Nanobody mutants against a four-helix bundle protein

The nanobody covered a helical face of its target, a four-helix bundle protein. One helix in this face was rich in glutamate and aspartate, with a methionine and a tyrosine set among the acids. Its neighbour offered a mixture of polar, basic and aliphatic side chains.

Target sequence: MKEIIKNRTKKFASDCWKLCSKFPISREYNAYCNQLIRCSSSVGANYRAACRAKSTADFINKLKIVEEEADESMYFLELFSEITDKEKIEINRLHKEVNEILSIIVSSIKTIRSRTQKS

Starting nanobody (VHH): QLQLVETGGGLVKPGGSLRLSCVVSGFEVGYLRMAWVRQAPGKELEWVSSIRAGVGEIYYEDSVKGRFTISTDNAKNTLYLQMSSLKPEDTAVYYCARVLVKGNKYHYWGQGTQVTVSS

A model of the two together, with the target as the first chain:
């Protein structure tokens, strides 16, 4: 499972970079592209850091960072949908992919919290 | 295109019930953090309830606990607020919103739906 998510998050980052390479070169596009590339790369980097966590609390904290970066990636993809008619299919595909990654991360946090709370 | 459309408001007597709906377009409602907020005449916006359905996270403002229920229907991509035991102080325009995890900021507002609780 961890290796699958590592590979999916790496692919997501690579695909966001490829998406950005298809947009016009301008100050406006460049600003949002830089943000998307930053946060989309951070999803996988922080997931890998979470996989090396030293405690349950450390693991949850690192997964919360992954959640934040995934949500921010969705936000910039939503912004691209509003400012351009270009690449709509790929924007929507990547939005769905990172939403699924986010769901996996949030579900993992919930499961771990359930196990540590005991009835 | 990201769109949020609220419906279901109206005039109701104290003790009555209403169900508000928010039809979501452009993203899947079940994976994102969504909220109901309200604004009474002359008052600031007040958070009412939030949900992240994919992971079962549901929260309520204290004054509505036990009376209001937030839910989603993923097949219809719709967010609901079931309101019961309504009181005059629940009178407000109710908005649905997408909530970014980072910074807890409200993004993408619907037009709002008026709820009036009066004898």
């Amino acid at each position: 499972m961890k290796e699958i998510i590592k590979n999916r998050t790496k692919k997501f980052a690579s695909d966001c970079w490829k998406l950005c390479s298809k947009f016009p070169i301008s100050r406006e596009y460049n600003a949002y592209c830089n943000q998307l590339i930053r946060c989309s790369s951070s999803v996988g980097a922080n997931y890998r850091a979470a996989c090396r966590a030293k405690s349950t609390a450390d693991f949850i904290n690192k997964l919360k960072i992954v959640e934040e970066e995934a949500d921010e990636s969705m936000y910039f993809l939503e912004l691209f949908s509003e400012i351009t008619d270009k690449e709509k299919i790929e924007i929507n595909r990547l939005h769905k992919e990172v939403n699924e990654i986010l769901s996996i991360i949030v579900s993992s946090i919930k499961t771990i919290r359930s196990r540590t709370q005991k009835s | 295109q990201l769109q949020l459309v609220e419906t279901g408001g109206g005039l109701v007597k104290p003790g009555g019930s209403l169900r508000l709906s928010c039809v979501v377009s452009g993203f899947e409602v079940g994976y994102l953090r969504m909220a109901w907020v309200r604004q009474a005449p002359g008052k600031e916006l007040e958070w009412v309830s939030s949900i992240r359905a994919g992971v079962g996270e549901i929260y309520y403002e204290d004054s509505v606990k036990g009376r209001f229920t937030i839910s989603t229907d993923n097949a219809k991509n719709t967010l609901y607020l079931q309101m019961s035991s309504l009181k005059p102080e629940d009178t407000a325009v109710y908005y649905c919103a997408r909530v970014l995890v980072k910074g807890n900021k409200y993004h993408y507002w619907g037009q709002g739906t008026q709820v009036t609780v009066s004898s």

All structures and binding outcomes here were computed, and none was measured in an assay. Residues are numbered sequentially along each chain, not by an antibody scheme. Each mutant was made from the current lead, the best design up to that point, and compared with it.

Mutant 1. Y108→R changed a CDR3 tyrosine that lay against target E78 and E82 and hydrogen-bonded to E82. The predicted change in binding was an increase. R108 formed a salt bridge with E82, and a positive charge probably suited this acidic patch better than a neutral ring did. The mutation was carried forward.

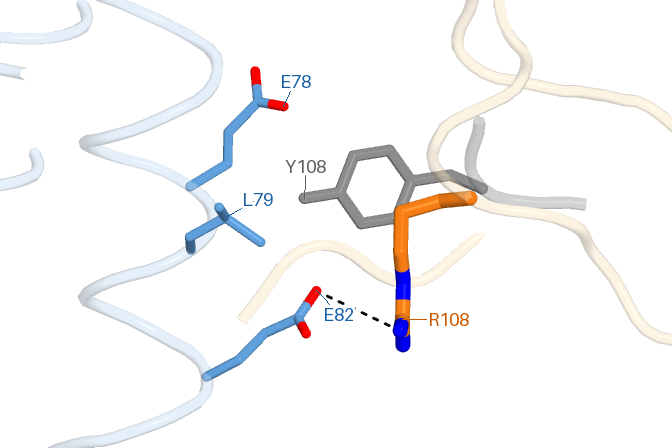
Y108→R near target E78, L79 and E82, with the old side chain in gray, the new one in orange and target residues in blue. In every panel, a dashed line is a polar contact in that particular model; the text goes by what most predictions agree on, which may be fewer bonds.

Mutant 2. R33→N shortened a CDR1 arginine that only grazed target E67. The variant was predicted to bind far less avidly than the current lead. It could not be placed reliably on the target and was dropped. So faint a contact did not explain the loss, although the arginine may have offset nearby negative charge or supported the binder's loops.

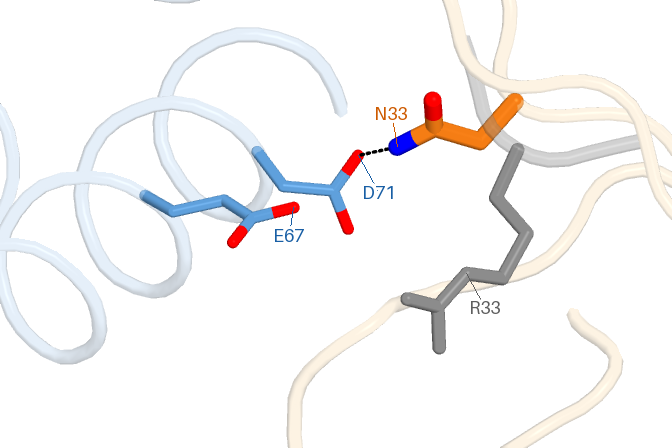
R33→N beside target E67 and D71.

Mutant 3. F27→Y added a hydroxyl to a CDR1 ring nestled among target E78, S81, I91, N92 and H95. By prediction, this binder should hold the target far more loosely than the current lead. No dependable binding geometry emerged, and F27 stayed. The niche between the helices may have had no room or hydrogen-bond partner for the added oxygen.

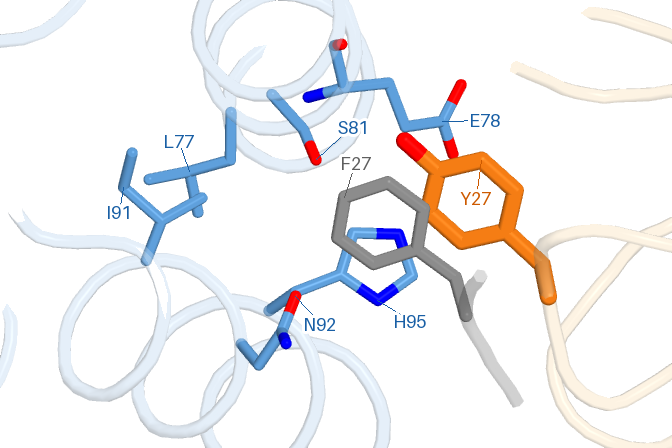
F27→Y among target E78, S81, I91, N92 and H95.

Mutant 4. R98→M replaced the CDR3 arginine that formed salt bridges with target D71 and E78. The mutation was expected to weaken the complex greatly and was not kept. The binder's position became uncertain. Methionine is long and flexible but uncharged, so it presumably left these acids at the interface without their counter-charge.

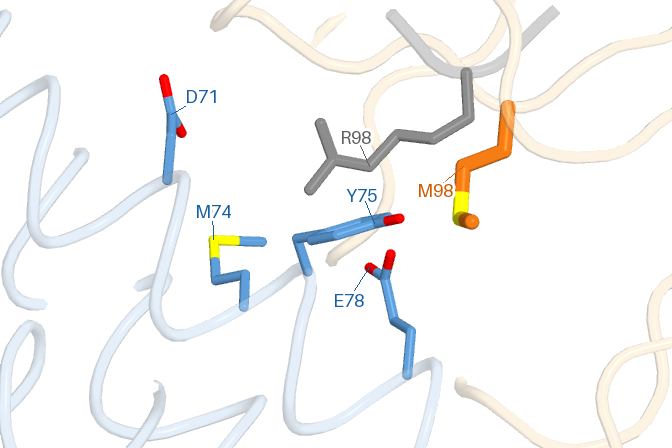
R98→M with target D71, M74, Y75 and E78.

Mutant 5. F27→M put a flexible thioether chain in place of the CDR1 ring that touched target E78, S81, I91, N92 and H95. Modelled affinity sank far below that of the current lead, and no trustworthy complex was obtained. Hydrophobicity alone seemed insufficient here, with the flat, rigid shape of phenylalanine probably mattering too. The mutant was discarded.

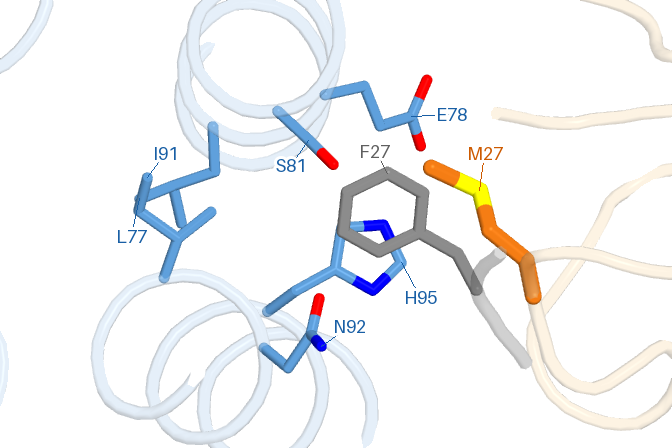
F27→M among target L77, E78, S81, I91 and H95.

Mutant 6. E57→W exchanged a CDR2 glutamate, which sat close to the like charge of target E67, for a large aromatic residue. The variant was predicted to bind much worse, and E57 was retained. Its contacts could not be assigned with confidence. Any relief of repulsion may have been outweighed by the difficulty of fitting an indole ring there.

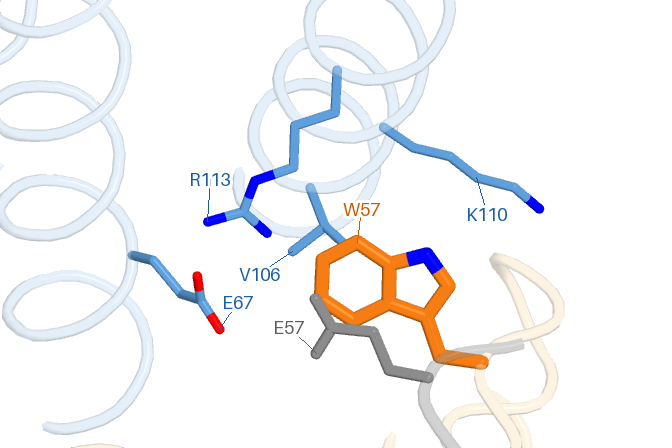
E57→W near target E67, V106, K110 and R113.

Mutant 7. F27→R introduced a charge where the CDR1 phenylalanine met target E78, S81, I91, N92 and H95. The computed effect on binding was a decrease. The nanobody shifted on the target, with R27 lying against M74 and forming a salt bridge with E78. Binder V55 gained contact with target I109 and traded its backbone hydrogen bond to K110 for one to R113, while binder E57 paired with target K64. These new interactions apparently did not repay the loss of the seated ring, and the current lead stood.

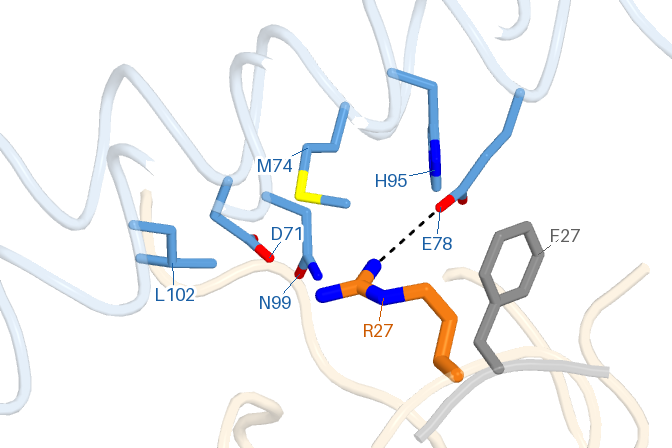
F27→R with target D71, M74, E78 and H95, the old binder laid onto the new pose.

Mutant 8. L32→R altered a CDR1 leucine that rested on target M74. The variant was modelled as likely to bind far less avidly than the current lead and was set aside. It had no well-defined placement. Although acids lay nearby, the leucine's immediate partner was nonpolar, and a long, charged side chain was probably hard to accommodate against it.

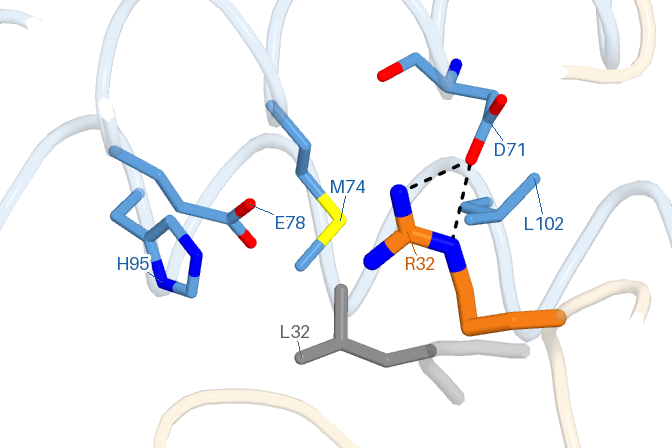
L32→R near target D71, M74, E78 and L102.

Mutant 9. V55→Q changed a CDR2 valine that touched target V106 and made a backbone hydrogen bond to target K110. The binder with this mutation was expected to bind less avidly than the current lead, so V55 remained. The modelled arrangement was too uncertain to show which contacts survived. A longer, polar amide was plausibly a poorer match for the aliphatic surface around V106.

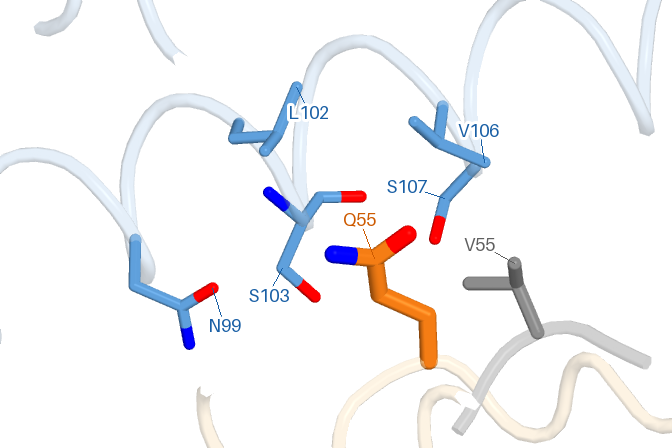
V55→Q beside target L102, S103, V106 and S107.

Mutant 10. L100→F enlarged a CDR3 leucine that leaned on target Y75. The mutation was expected to leave the strength of the complex about unchanged. F100 reached target D71 and M74 as well as Y75, but binder R98 lost its salt bridge with D71. The broader packing and the lost charge pair may have cancelled out. The current lead kept L100.

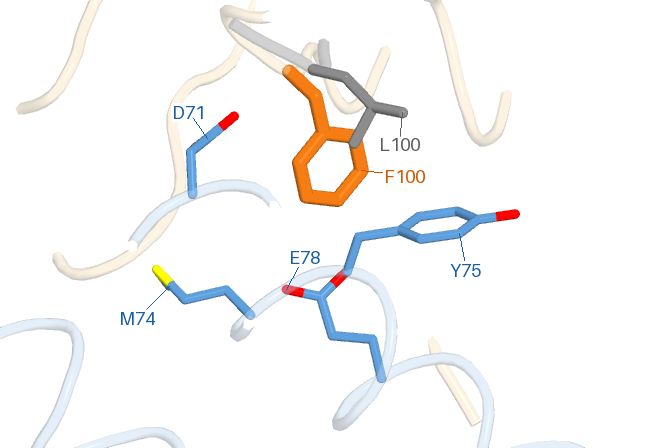
L100→F with target D71, M74, Y75 and E78.

Mutant 11. H107→V replaced a CDR3 histidine that contacted target Y75 and hydrogen-bonded to target E78. Predicted affinity rose far above that of the current lead. V107 kept the Y75 contact and gave up the hydrogen bond, so its contacts alone did not explain the gain. A compact nonpolar group may have fitted the tyrosine more closely, at a lower cost in shed water. This mutant, carrying R108 and V107, became the current lead.

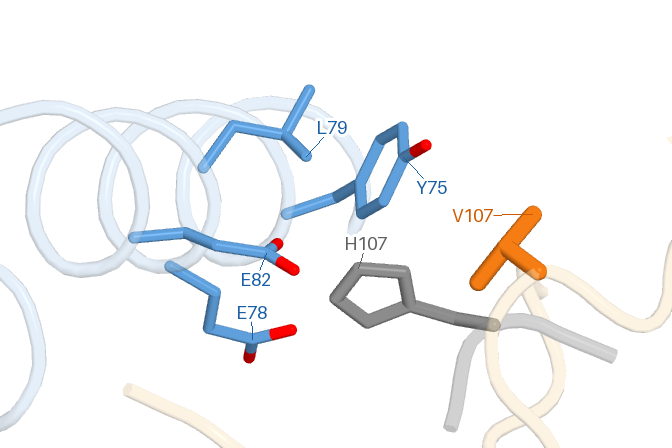
H107→V beside target Y75, E78, L79 and E82.

Mutant 12. Y31→V shortened a CDR1 tyrosine that lay along target H95, K96 and N99. The variant was predicted to bind much worse and was dropped. V31 touched target L102 and S103 instead. The short, branched side chain probably lacked the reach to engage the patch around K96 and N99, and the substitute contacts did not appear to compensate.

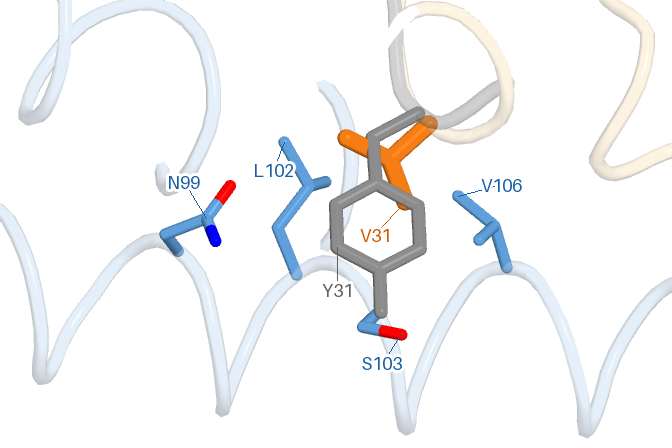
Y31→V with target N99, L102, S103 and V106, the old binder laid onto the new pose.

Mutant 13. F27→Y was tried again, now with V107 present and the CDR1 phenylalanine touching target E78, S81 and H95. The predicted change in binding was a large decrease, and the binder again had no reliable position. The same result in both backgrounds suggested that the hydroxyl was poorly tolerated at this site itself. F27 was retained.

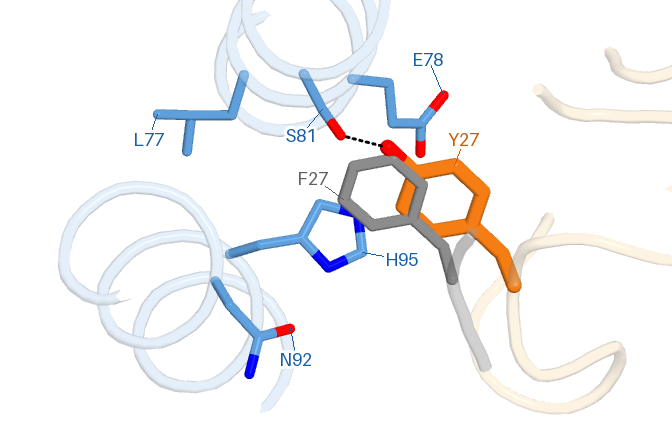
F27→Y among target L77, E78, S81, N92 and H95.

Mutant 14. K102→H changed a CDR3 lysine that lay against target E68 but also near the positive charge of target R38. In the prediction, the variant was likely to bind far less avidly than the current lead. No convincing complex emerged, and K102 stayed. Histidine is shorter and mostly neutral, so losing attraction to the acidic helix may have cost more than easing repulsion from R38 returned.

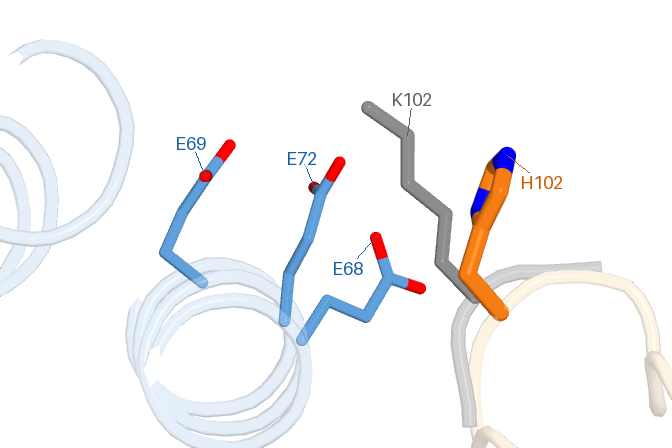
K102→H near target E68, E69 and E72.

Mutant 15. L100→V trimmed the CDR3 leucine, which in the current lead touched target D71, E72 and Y75. As modelled, this binder should bind less avidly than the current lead. V100 retained only the Y75 contact and was not adopted. Given that phenylalanine had been tolerated earlier, the position seemed to need at least the reach of leucine.

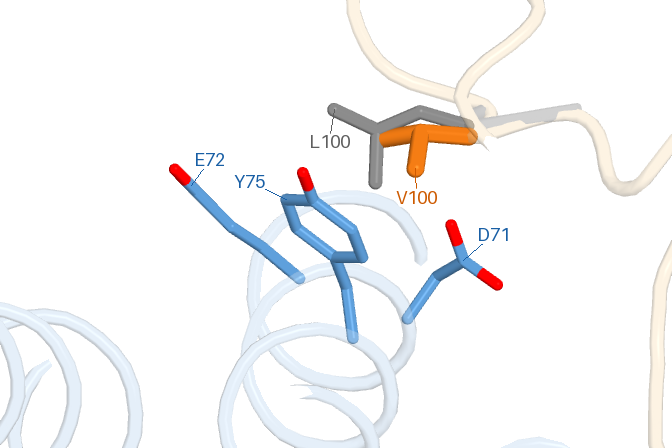
L100→V with target D71, E72 and Y75.

Mutant 16. V107→I added a carbon to the CDR3 valine resting on target Y75. The mutation was expected to weaken the complex greatly, and V107 was kept. I107 still touched Y75, so the contacts offered no explanation. Since histidine had also fared much worse than valine, a tight limit on size was a reasonable inference.

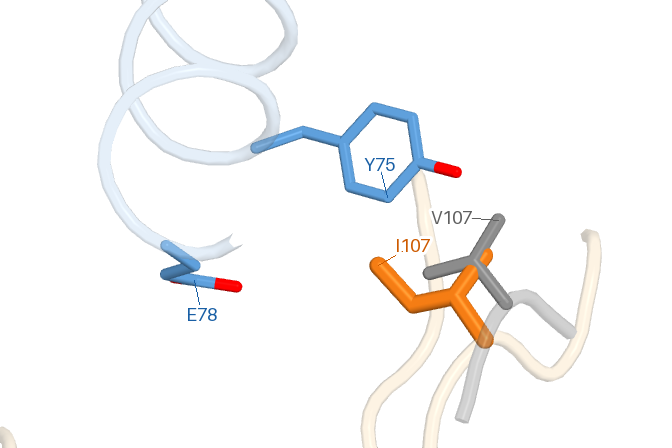
V107→I beside target Y75 and E78.

Mutant 17. Y31→E put an acid in place of the CDR1 tyrosine that contacted target H95, K96 and N99. Computed affinity stayed about level with that of the current lead. E31 formed a salt bridge with K96 and still touched N99. Unlike valine, glutamate remained on the same patch, where charge pairing probably made up for the lost ring. The current lead kept Y31.

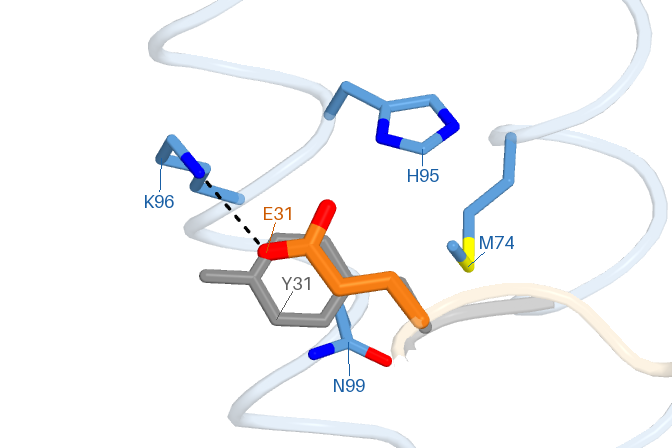
Y31→E with target M74, H95, K96 and N99.

Mutant 18. G54→D added a side chain at a CDR2 glycine that had no consistent contact with the target. The variant was predicted to bind better. D54 hydrogen-bonded to target N99, whose amide can donate to a carboxylate. The gain probably came from this added polar contact, made away from the acidic helix. The mutation was carried forward.

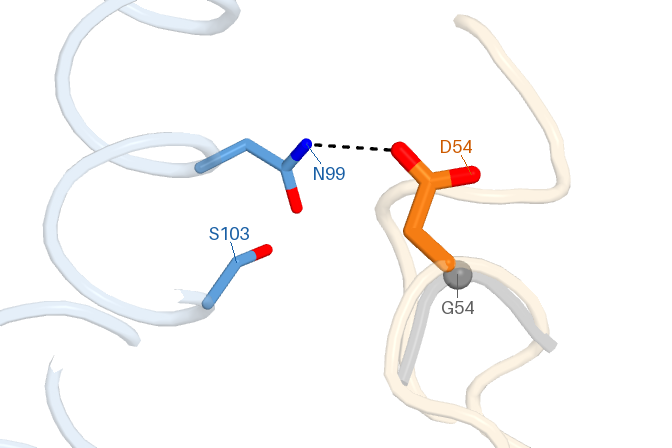
G54→D beside target N99 and S103.

The best design overall was mutant 18, which combined Y108→R, H107→V and G54→D. It was predicted to bind far better than the starting nanobody, and its interface was modelled with confidence.

Final nanobody: QLQLVETGGGLVKPGGSLRLSCVVSGFEVGYLRMAWVRQAPGKELEWVSSIRADVGEIYYEDSVKGRFTISTDNAKNTLYLQMSSLKPEDTAVYYCARVLVKGNKYVRWGQGTQVTVSS

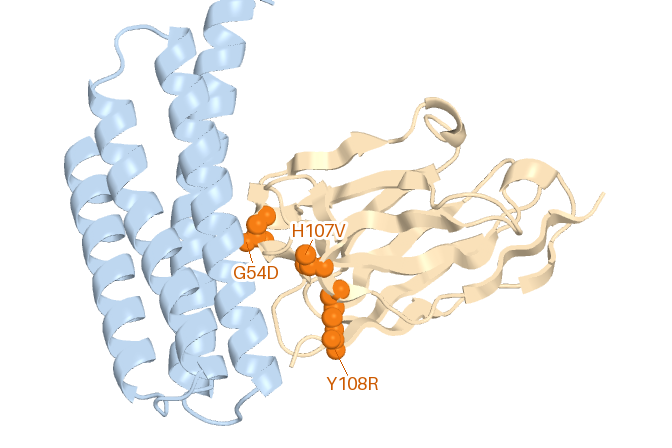
The whole final complex, with the target in pale blue, the binder in pale orange and the side chains that differ from the start as orange spheres.

The predictions favored a binder that met the target's acidic helix with positive charge from CDR3. Binder R98 paired with target D71 and E78, K102 with target E72, and R108 with target E82. Against target Y75, they favored nonpolar side chains of the appropriate size: a compact valine at binder position 107 and leucine at 100, where phenylalanine was also tolerated. Between the helices, phenylalanine at binder position 27 outperformed every replacement tried. On the neighbouring helix, the preferred binder residues were tyrosine or glutamate at 31 for target K96 and N99, aspartate at 54 for N99, and valine at 55 for target V106.

The predictions argued against exchanging binder R33, R98 or K102 for the neutral residues tried, shortening positions 31 or 100 to valine, and enlarging V107. They also disfavored arginine at 32, glutamine at 55 and tryptophan at 57. A faint contact or a nearby like charge did not make a binder residue safe to replace, as the mutations at R33, E57 and K102 each brought a large predicted loss of binding.